A histidine on a helix of the target, an amino acid racemase from Oscillospiraceae, marks this binding site. Its ring can both stack and hydrogen-bond, and an arginine lies one turn away.

Target sequence: MKQKLGIIGGLGPMASAQFLELLTDRTDAATDQEHIEVFLYSRPQTPDRTAFLLGHSPESPYPVLLDSGRKLEQLGCGVLVMPCMTAYSFYPQLKAEFQARLINPILESAAVLKERGMKKVGIMATDGTLQVGTFQQALTDCGITPVVPDAAKQAEVMSIIYDDVKSGRPADMERFHAAAHSMRAQGAECVILGCTELSVIRQTQKIGSGFLDAMEVLADCAIRACGYRVKNAE

Starting binder: ESLAERMEKVGDFYLRRGFEDEEDIEDFFDFLFYIADETGGSPEENEREVTEFVRAFAERSLKDEDFRRRFLDAYENYLRRRRRRQ

A model of the two together, with the target as the first chain:
């Protein structure tokens, strides 16, 4: 009934810390003992996911992701998460190897948007995630038309992720909103925050409505999968 | 599709979503100007067109008198900031 949560983390380390905070904040618990038992394996040495997927590095993160998940299973974790959307490009291979339930926030996000009746949805994510097409495929499978930024706006998204957030600096909010507006101008009814660093922006800087935070979806699914309740904000 | 028609669609979108906080109001103004600036009009023409729309939208669609006043005050502050950037 109750399950321990394993976090395959360090992807990046800031995003993993913020995910743990988000998970804790969203868990309906009145005392420390009512919170989920969590093992965070923060392993920043894991090869860069985007660099590998784009062919800029020959070093695959997959063996490290697999090893990390197996170690968390040995600690008794029945539920696994990766607070890095780009890492889910390896989801079919990782899912096949794990006995624990690996939560896929990309699939869960598409399901939420389908339930809401969305027809066209924008995606903010890393180049690696967009190239593999994981969000695009999940949305299409749910009857939702995906929208992505053009090359110039996508370069700005990459700069926000790597030059701002991963470097420990506040995001350039003008460039962030310009990217979102460009997709809304194409008819997007909502914009997915499909990168953990973009979720950090939402948590630390006010961004307004009209976004679905895939990291929040991941946290809520993990809470429920472990047998706990998500707080109701009303 | 005309600028006016596009701005009406933006208005309908935000009414369905709702204005939950101040950031939603600012986002609404940003998006209207994004749309207007895409048309290639002069900054003065775009400001006039968006302002006319915002005032009509507030009068037509925002029924709570206190919220409508705050909304229009926020727009005036937004315009002052935008003009300083130009």
């Amino acid at each position: 009934m109750k399950q321990k949560l394993g976090i395959i983390g360090g992807l990046g380390p800031m995003a993993s810390a913020q995910f743990l905070e988000l998970l804790t904040d969203r868990t309906d618990a009145a005392t420390d003992q009512e919170h989920i038992e969590v093992f965070l394996y923060s392993r920043p040495q894991t090869p860069d996911r985007t660099a590998f997927l784009l062919g800029h590095s020959p070093e695959s993160p997959y063996p490290v992701l697999l090893d990390s998940g197996r170690k968390l299973e040995q600690l008794g974790c029945g539920v696994l998460v990766m607070p890095c959307m780009t890492a889910y490009s390896f989801y079919p291979q990782l899912k096949a190897e794990f006995q624990a339930r690996l939560i896929n926030p990309i699939l869960e996000s598409a399901a939420v948007l389908k339930e809401r009746g969305m027809k066209k949805v924008g995606i903010m994510a890393t180049d690696g995630t967009l190239q593999v097409g994981t969000f695009q495929q999940a949305l299409t499978d749910c009857g939702i038309t995906p929208v992505v930024p053009d090359a110039a706006k996508q370069a700005e998204v990459m700069s926000i992720i790597y030059d701002d957030v991963k470097s420990g600096r506040p995001a350039d909010m003008e460039r962030f909103h310009a990217a979102a507006h460009s997709m809304r101008a194409q008819g997007a009814e909502c914009v997915i925050l499909g990168c953990t660093e973009l979720s950090v922006i939402r948590q630390t800087q006010k961004i307004g409505s009209g976004f679905l935070d895939a990291m929040e979806v991941l946290a809520d699914c993990a809470i429920r999968a472990c047998g706990y309740r998500v707080k109701n904000a009303e | 599709e005309s600028l006016a028609e596009r701005m009406e669609k933006v208005g309908d979108f935000y009414l369905r979503r709702g204005f939950e906080d101040e950031e939603d109001i600012e986002d609404f103004f940003d998006f209207l100007f994004y749309i207007a600036d895409e048309t290639g009009g002069s900054p003065e023409e775009n400001e006039r067109e968006v302002t006319e729309f915002v005032r009509a939208f507030a009068e037509r669609s925002l029924k709570d008198e206190d919220f409508r006043r705050r909304f229009l005050d926020a727009y005036e502050n937004y315009l002052r900031r935008r003009r300083r950037r130009q």

Structures and outcomes here are computed, not measured, with each change judged by how a model rates the predicted interface. Each mutant is made from, and compared with, the best design so far, called the reference. The binder has 86 residues, so all higher residue numbers belong to the target.

Problem: On the binder's second helix, Asp27 hydrogen-bonds to His181 and forms a salt bridge with Arg184, while Phe31 lies against both and Ala185. What follows from changing aspartate 27 to glutamate and phenylalanine 31 to leucine?

Solution: The mutant comes out behind in the prediction, with no reliable placement on the target. The longer acid or the lost ring could be responsible.

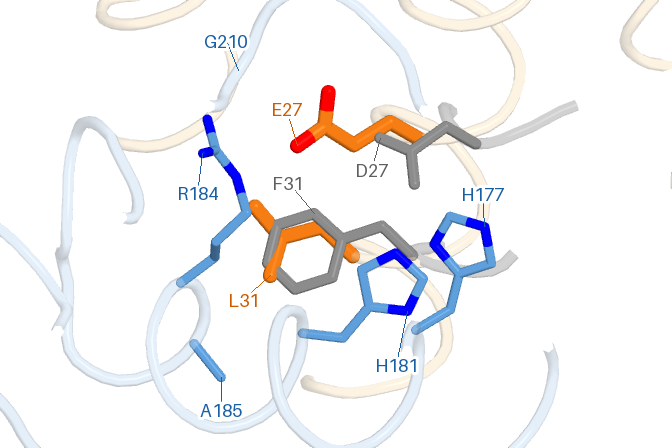
Aspartate 27 to glutamate and phenylalanine 31 to leucine near His181 and Arg184, with old side chains gray, new ones orange and target residues blue. The close-ups each come from a single predicted structure, whose polar contacts are dashed; some don't hold up in repeat predictions, and the text doesn't count them.

Problem: Arg17, on the first helix, touches Ser209 and Gly210 and hydrogen-bonds to the Ser209 backbone, but sits near the like-charged Arg184. How does arginine 17 to tryptophan fare?

Solution: It is less likely to bind, by the model, which finds no convincing arrangement. A flexible polar chain probably suits this loop better than a bulky ring, despite the nearby charge.

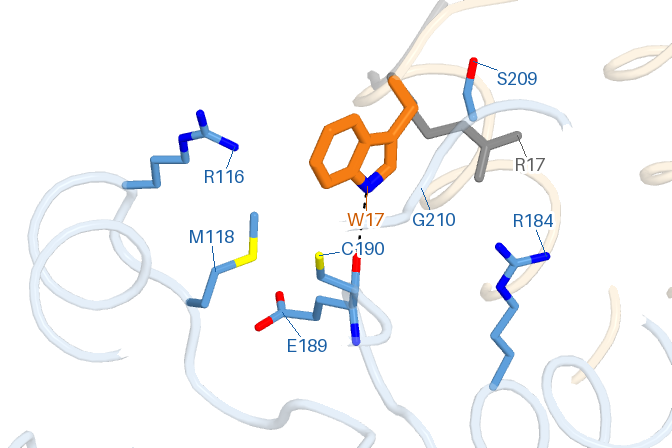
Arginine 17 to tryptophan, with Arg184, Glu189, Ser209 and Gly210.

Problem: Glu23, on the second helix, rests against Lys206. What does glutamate 23 to alanine do?

Solution: The change is computed to be favorable and enters the reference. Alanine still touches Lys206, though Arg17 loses its hydrogen bond to Ser209. The glutamate made no salt bridge, so a small, helix-favoring residue may fill the role more cheaply.

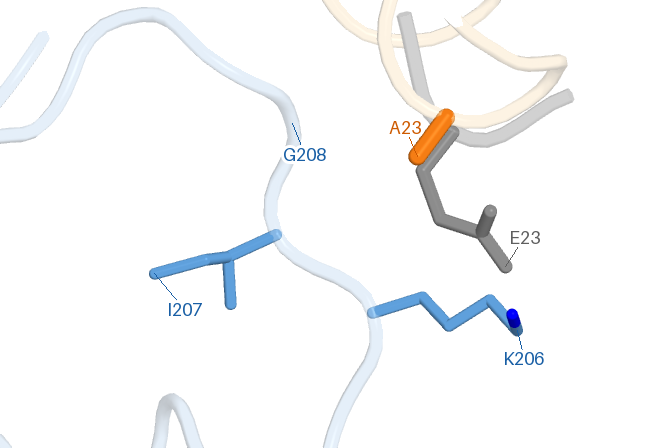
Glutamate 23 to alanine, with Lys206, Ile207 and Gly208.

Problem: Phe13, on the first helix, contacts Glu189, and Tyr34, on the second, covers His181 and Ser182. What about phenylalanine 13 to glutamate with tyrosine 34 to glutamate?

Solution: The pair falls far behind in the prediction, and the binder has no dependable position. Two aromatic surfaces vanish and an acid is introduced where it may repel Glu189, but these effects cannot be separated.

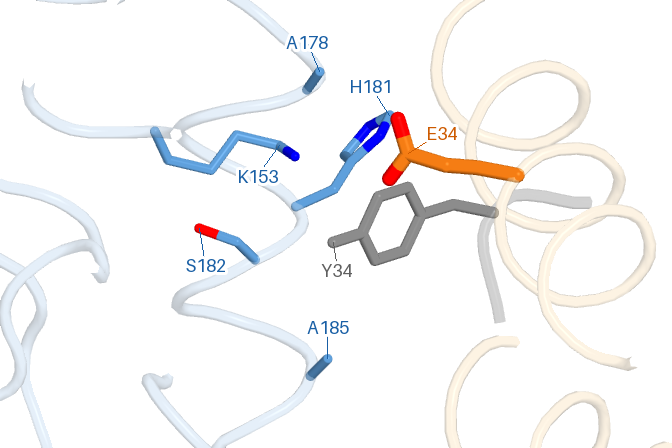
Tyrosine 34 to glutamate, with Ala178, His181, Ser182 and Ala185.

Problem: Can tyrosine 34 to histidine, alone, reproduce the packing on His181 and Ser182?

Solution: Binding is predicted to be much weaker, and the model cannot place the binder with confidence. The smaller, more polar ring probably covers this stretch of helix poorly.

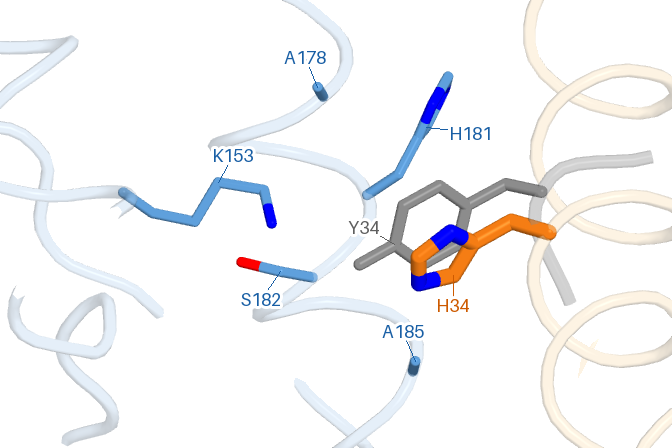
Tyrosine 34 to histidine, with Ala178, His181, Ser182 and Ala185.

Problem: Asp30, on the second helix, touches His181 without hydrogen-bonding to it. What is the effect of aspartate 30 to serine?

Solution: This mutant is predicted to bind more tightly and becomes the reference. Ser30 keeps the contact and adds a hydrogen bond, suggesting that a short hydroxyl fits the histidine well. Arg85, on the binder's fourth helix, also gains packing and a salt bridge with Glu174.

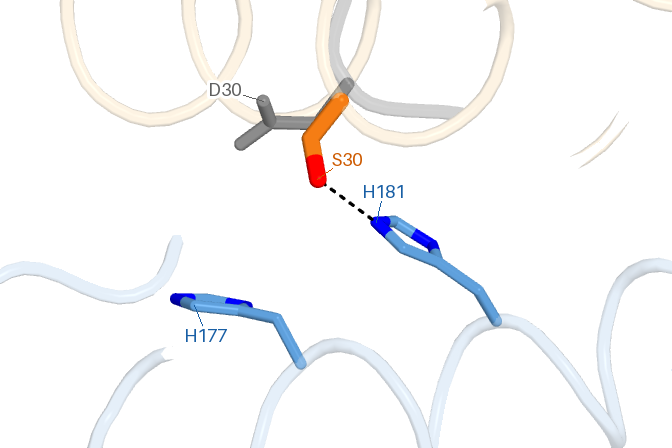
Aspartate 30 to serine, with His177 and His181.

Problem: Val10, on the first helix, has no lasting target contact, while Glu20, in a loop, leans on Ser209. How do valine 10 to alanine and glutamate 20 to lysine perform together?

Solution: They come out ahead in the prediction, and both are kept. Ala10 stays off the target, Lys20 only grazes Ser209, and Arg17 gains contact with Gly210. The first helix may settle better against the target loop, but neither change can claim the credit alone.

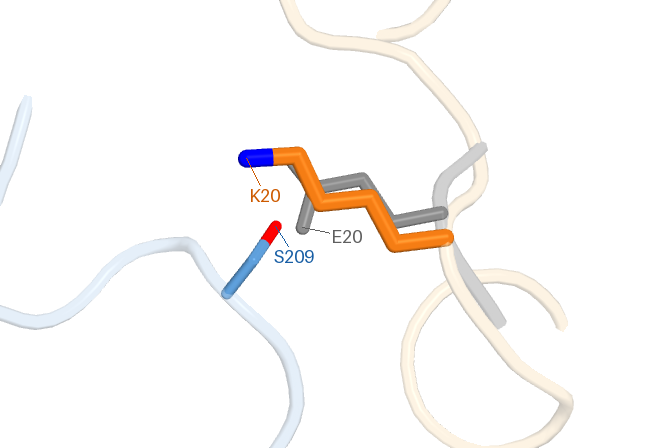
Glutamate 20 to lysine, with Ser209.

Problem: Phe28, on the second helix, and Tyr75, on the fourth, make no sustained target contact. What comes of phenylalanine 28 to leucine with tyrosine 75 to leucine?

Solution: The prediction is about level, so the reference stands. Neither leucine engages the target, and Arg17 loses its Gly210 contact at no evident cost.

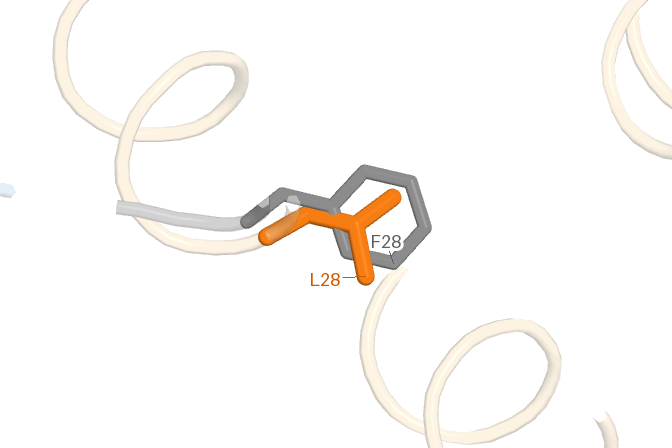
Phenylalanine 28 to leucine, with no target residue close enough to draw.

Problem: Thr39, on the second helix, also lies off the interface. Does threonine 39 to serine matter?

Solution: The model sees little difference, and the change is not kept. Serine stays clear of the target too, so the missing methyl group probably has no part in the interface.

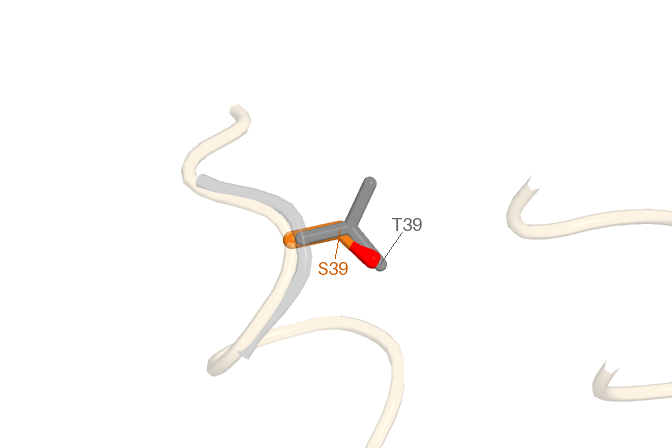
Threonine 39 to serine, with no target residue close enough to draw.

Problem: Phe31 packs against His181, Arg184 and Ala185, with a backbone hydrogen bond to His181. What happens with phenylalanine 31 to histidine?

Solution: It is computed to be strongly unfavorable. His31 keeps the hydrogen bond and the contacts with His181 and Arg184, and Tyr34 picks up Ala178, but position 31 no longer reaches Ala185. This patch seems to need a full-sized nonpolar ring.

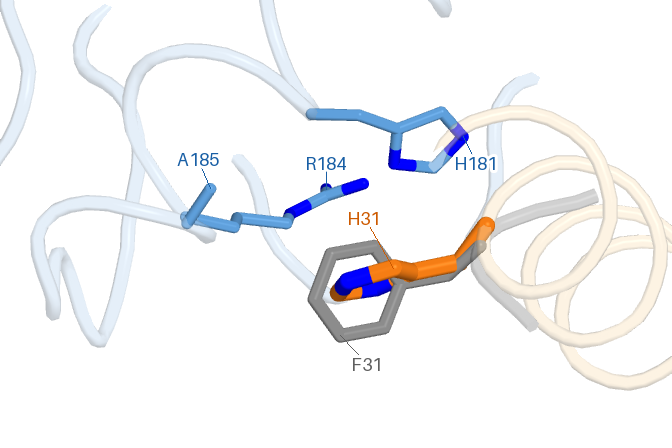
Phenylalanine 31 to histidine, with His181, Arg184 and Ala185.

Problem: Glu38, on the second helix, just brushes Ala185. How does glutamate 38 to threonine compare?

Solution: The mutant is predicted to bind more weakly. Thr38 has no stable target contact, while Asp27 gains a hydrogen bond to His177. These contacts explain little, though threonine's branched side chain may suit the helix less well.

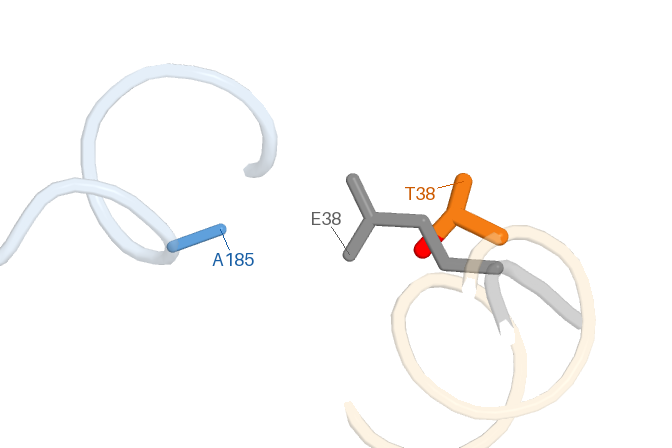
Glutamate 38 to threonine, with Ala185.

Problem: Ile35, on the same helix, does not consistently touch the target. What does isoleucine 35 to phenylalanine bring?

Solution: By the model, binding becomes less likely, even though Phe35 reaches Ala185 and Asp27 hydrogen-bonds to His177. The added ring may crowd a patch that Phe31 already occupies.

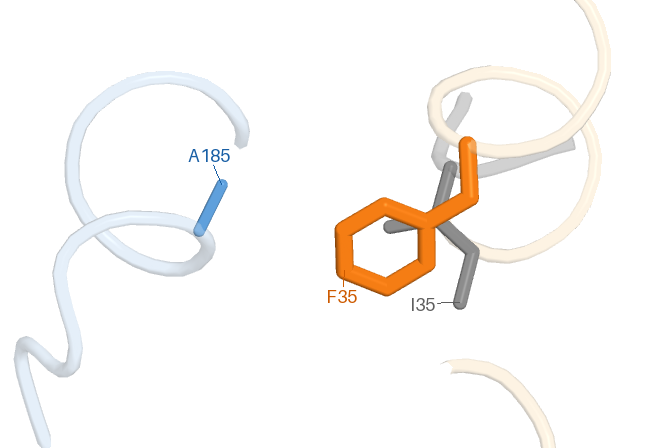
Isoleucine 35 to phenylalanine, with Ala185.

Problem: Ser2 sits at the binder's amino end, off the interface. What is expected of serine 2 to threonine?

Solution: The outcome is essentially unchanged in the prediction, and serine stays. Threonine is chemically similar and likewise makes no lasting target contact.

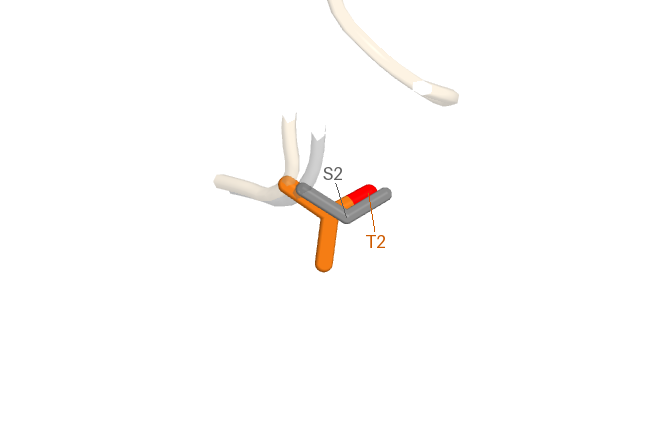
Serine 2 to threonine, with no target residue close enough to draw.

Problem: Lys20 skims Ser209. Asp24, on the second helix, nestles against Gly208 and Ser209, hydrogen-bonding to the serine's side chain and backbone. What about lysine 20 to alanine with aspartate 24 to glutamate?

Solution: Much weaker binding is predicted. Ala20 loses touch with the target, and Glu24 keeps the Ser209 bonds but leaves Gly208. New hydrogen bonds from Arg17 to the Ser209 backbone and from Asp27 to His177 do not compensate. The longer acid may hold the loop farther away, although losing the lysine could also count.

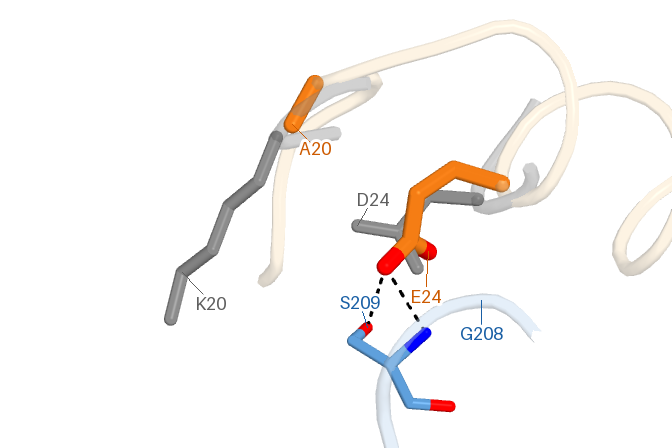
Aspartate 24 to glutamate and lysine 20 to alanine, with Gly208 and Ser209.

Problem: Asp27 forms a salt bridge with Arg184, and Tyr34 lies over His181 and Ser182. How do aspartate 27 to alanine and tyrosine 34 to phenylalanine fare?

Solution: This mutant is far less likely to bind, by the model. Ala27 only glances off His181, whereas Phe34 preserves the tyrosine's packing and Phe13 gains Arg184. The lost salt bridge is the natural suspect, but the missing hydroxyl cannot be excluded.

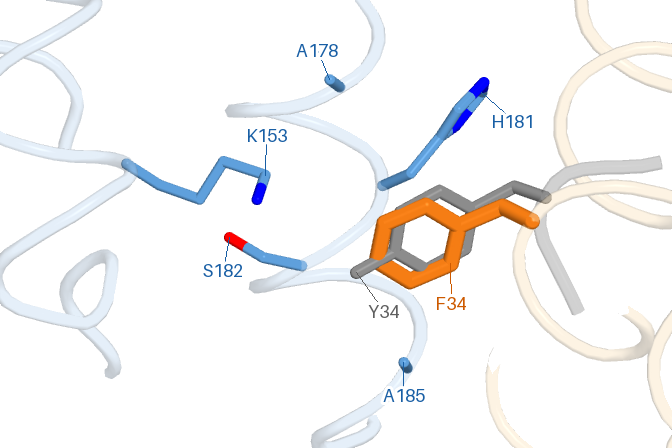
Tyrosine 34 to phenylalanine, with Ala178, His181, Ser182 and Ala185.

Problem: Ser30 touches and hydrogen-bonds to His181, and Arg85 lies along Glu174 in a salt bridge. What results from serine 30 to asparagine with arginine 85 to lysine?

Solution: The combination is computed to be unfavorable. Asn30 hardly meets His181, Lys85 keeps the bridge without the packing, and Phe31 loses its backbone hydrogen bond. The binder's Phe13 now touches Arg184, its Tyr14 hydrogen-bonds there, and Asp27 bonds to His181. Asparagine, like the original aspartate, may be too large here, though the lysine may share the blame.

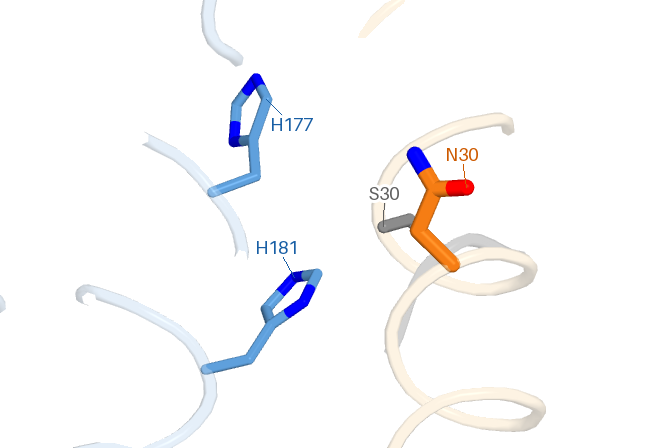
Serine 30 to asparagine, with His177 and His181.

Problem: Lys20 lightly touches Ser209, and Tyr34 rests on His181 and Ser182. Where do lysine 20 to leucine and tyrosine 34 to asparagine leave the design?

Solution: It comes out far behind in the prediction, without a trustworthy binding position. Losing the large ring is a plausible cause, given the histidine result at position 34, but the leucine's share is unknown.

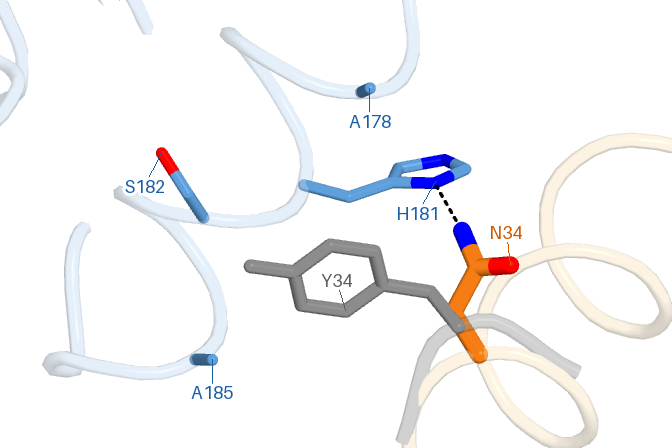
Tyrosine 34 to asparagine, with Ala178, His181, Ser182 and Ala185.

The best design overall carries valine 10 to alanine, glutamate 20 to lysine, glutamate 23 to alanine and aspartate 30 to serine. It comes out far ahead of the start in the prediction, with a confidently modelled interface.

Final binder: ESLAERMEKAGDFYLRRGFKDEADIEDFFSFLFYIADETGGSPEENEREVTEFVRAFAERSLKDEDFRRRFLDAYENYLRRRRRRQ

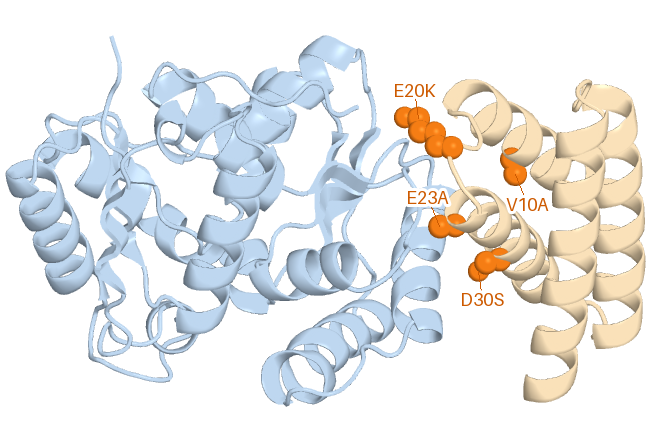
The whole final complex, with the target pale blue, the binder pale orange and side chains that differ from the start as orange spheres.

The predictions favor a binder helix laid along His181, Arg184 and Ala185, with phenylalanine at 31, tyrosine at 34 and a small hydroxyl at 30 that can hydrogen-bond to the histidine. Toward the target loop, they favor alanine at 23 beside Lys206 and arginine over tryptophan at 17. Support is less direct for aspartate at 24 against Ser209, aspartate at 27 against Arg184, Phe13 on Glu189, Arg85 on Glu174, and Ala10 with Lys20, since these were changed only in pairs.

The changes to avoid, by the model, are smaller or more polar replacements for the rings at 31 and 34, bulky rings at 17 or 35, and threonine at 38. An added contact is no guarantee of a better prediction, and the preferred side chains are those sized to fit closely around His181 and the Ser209 loop.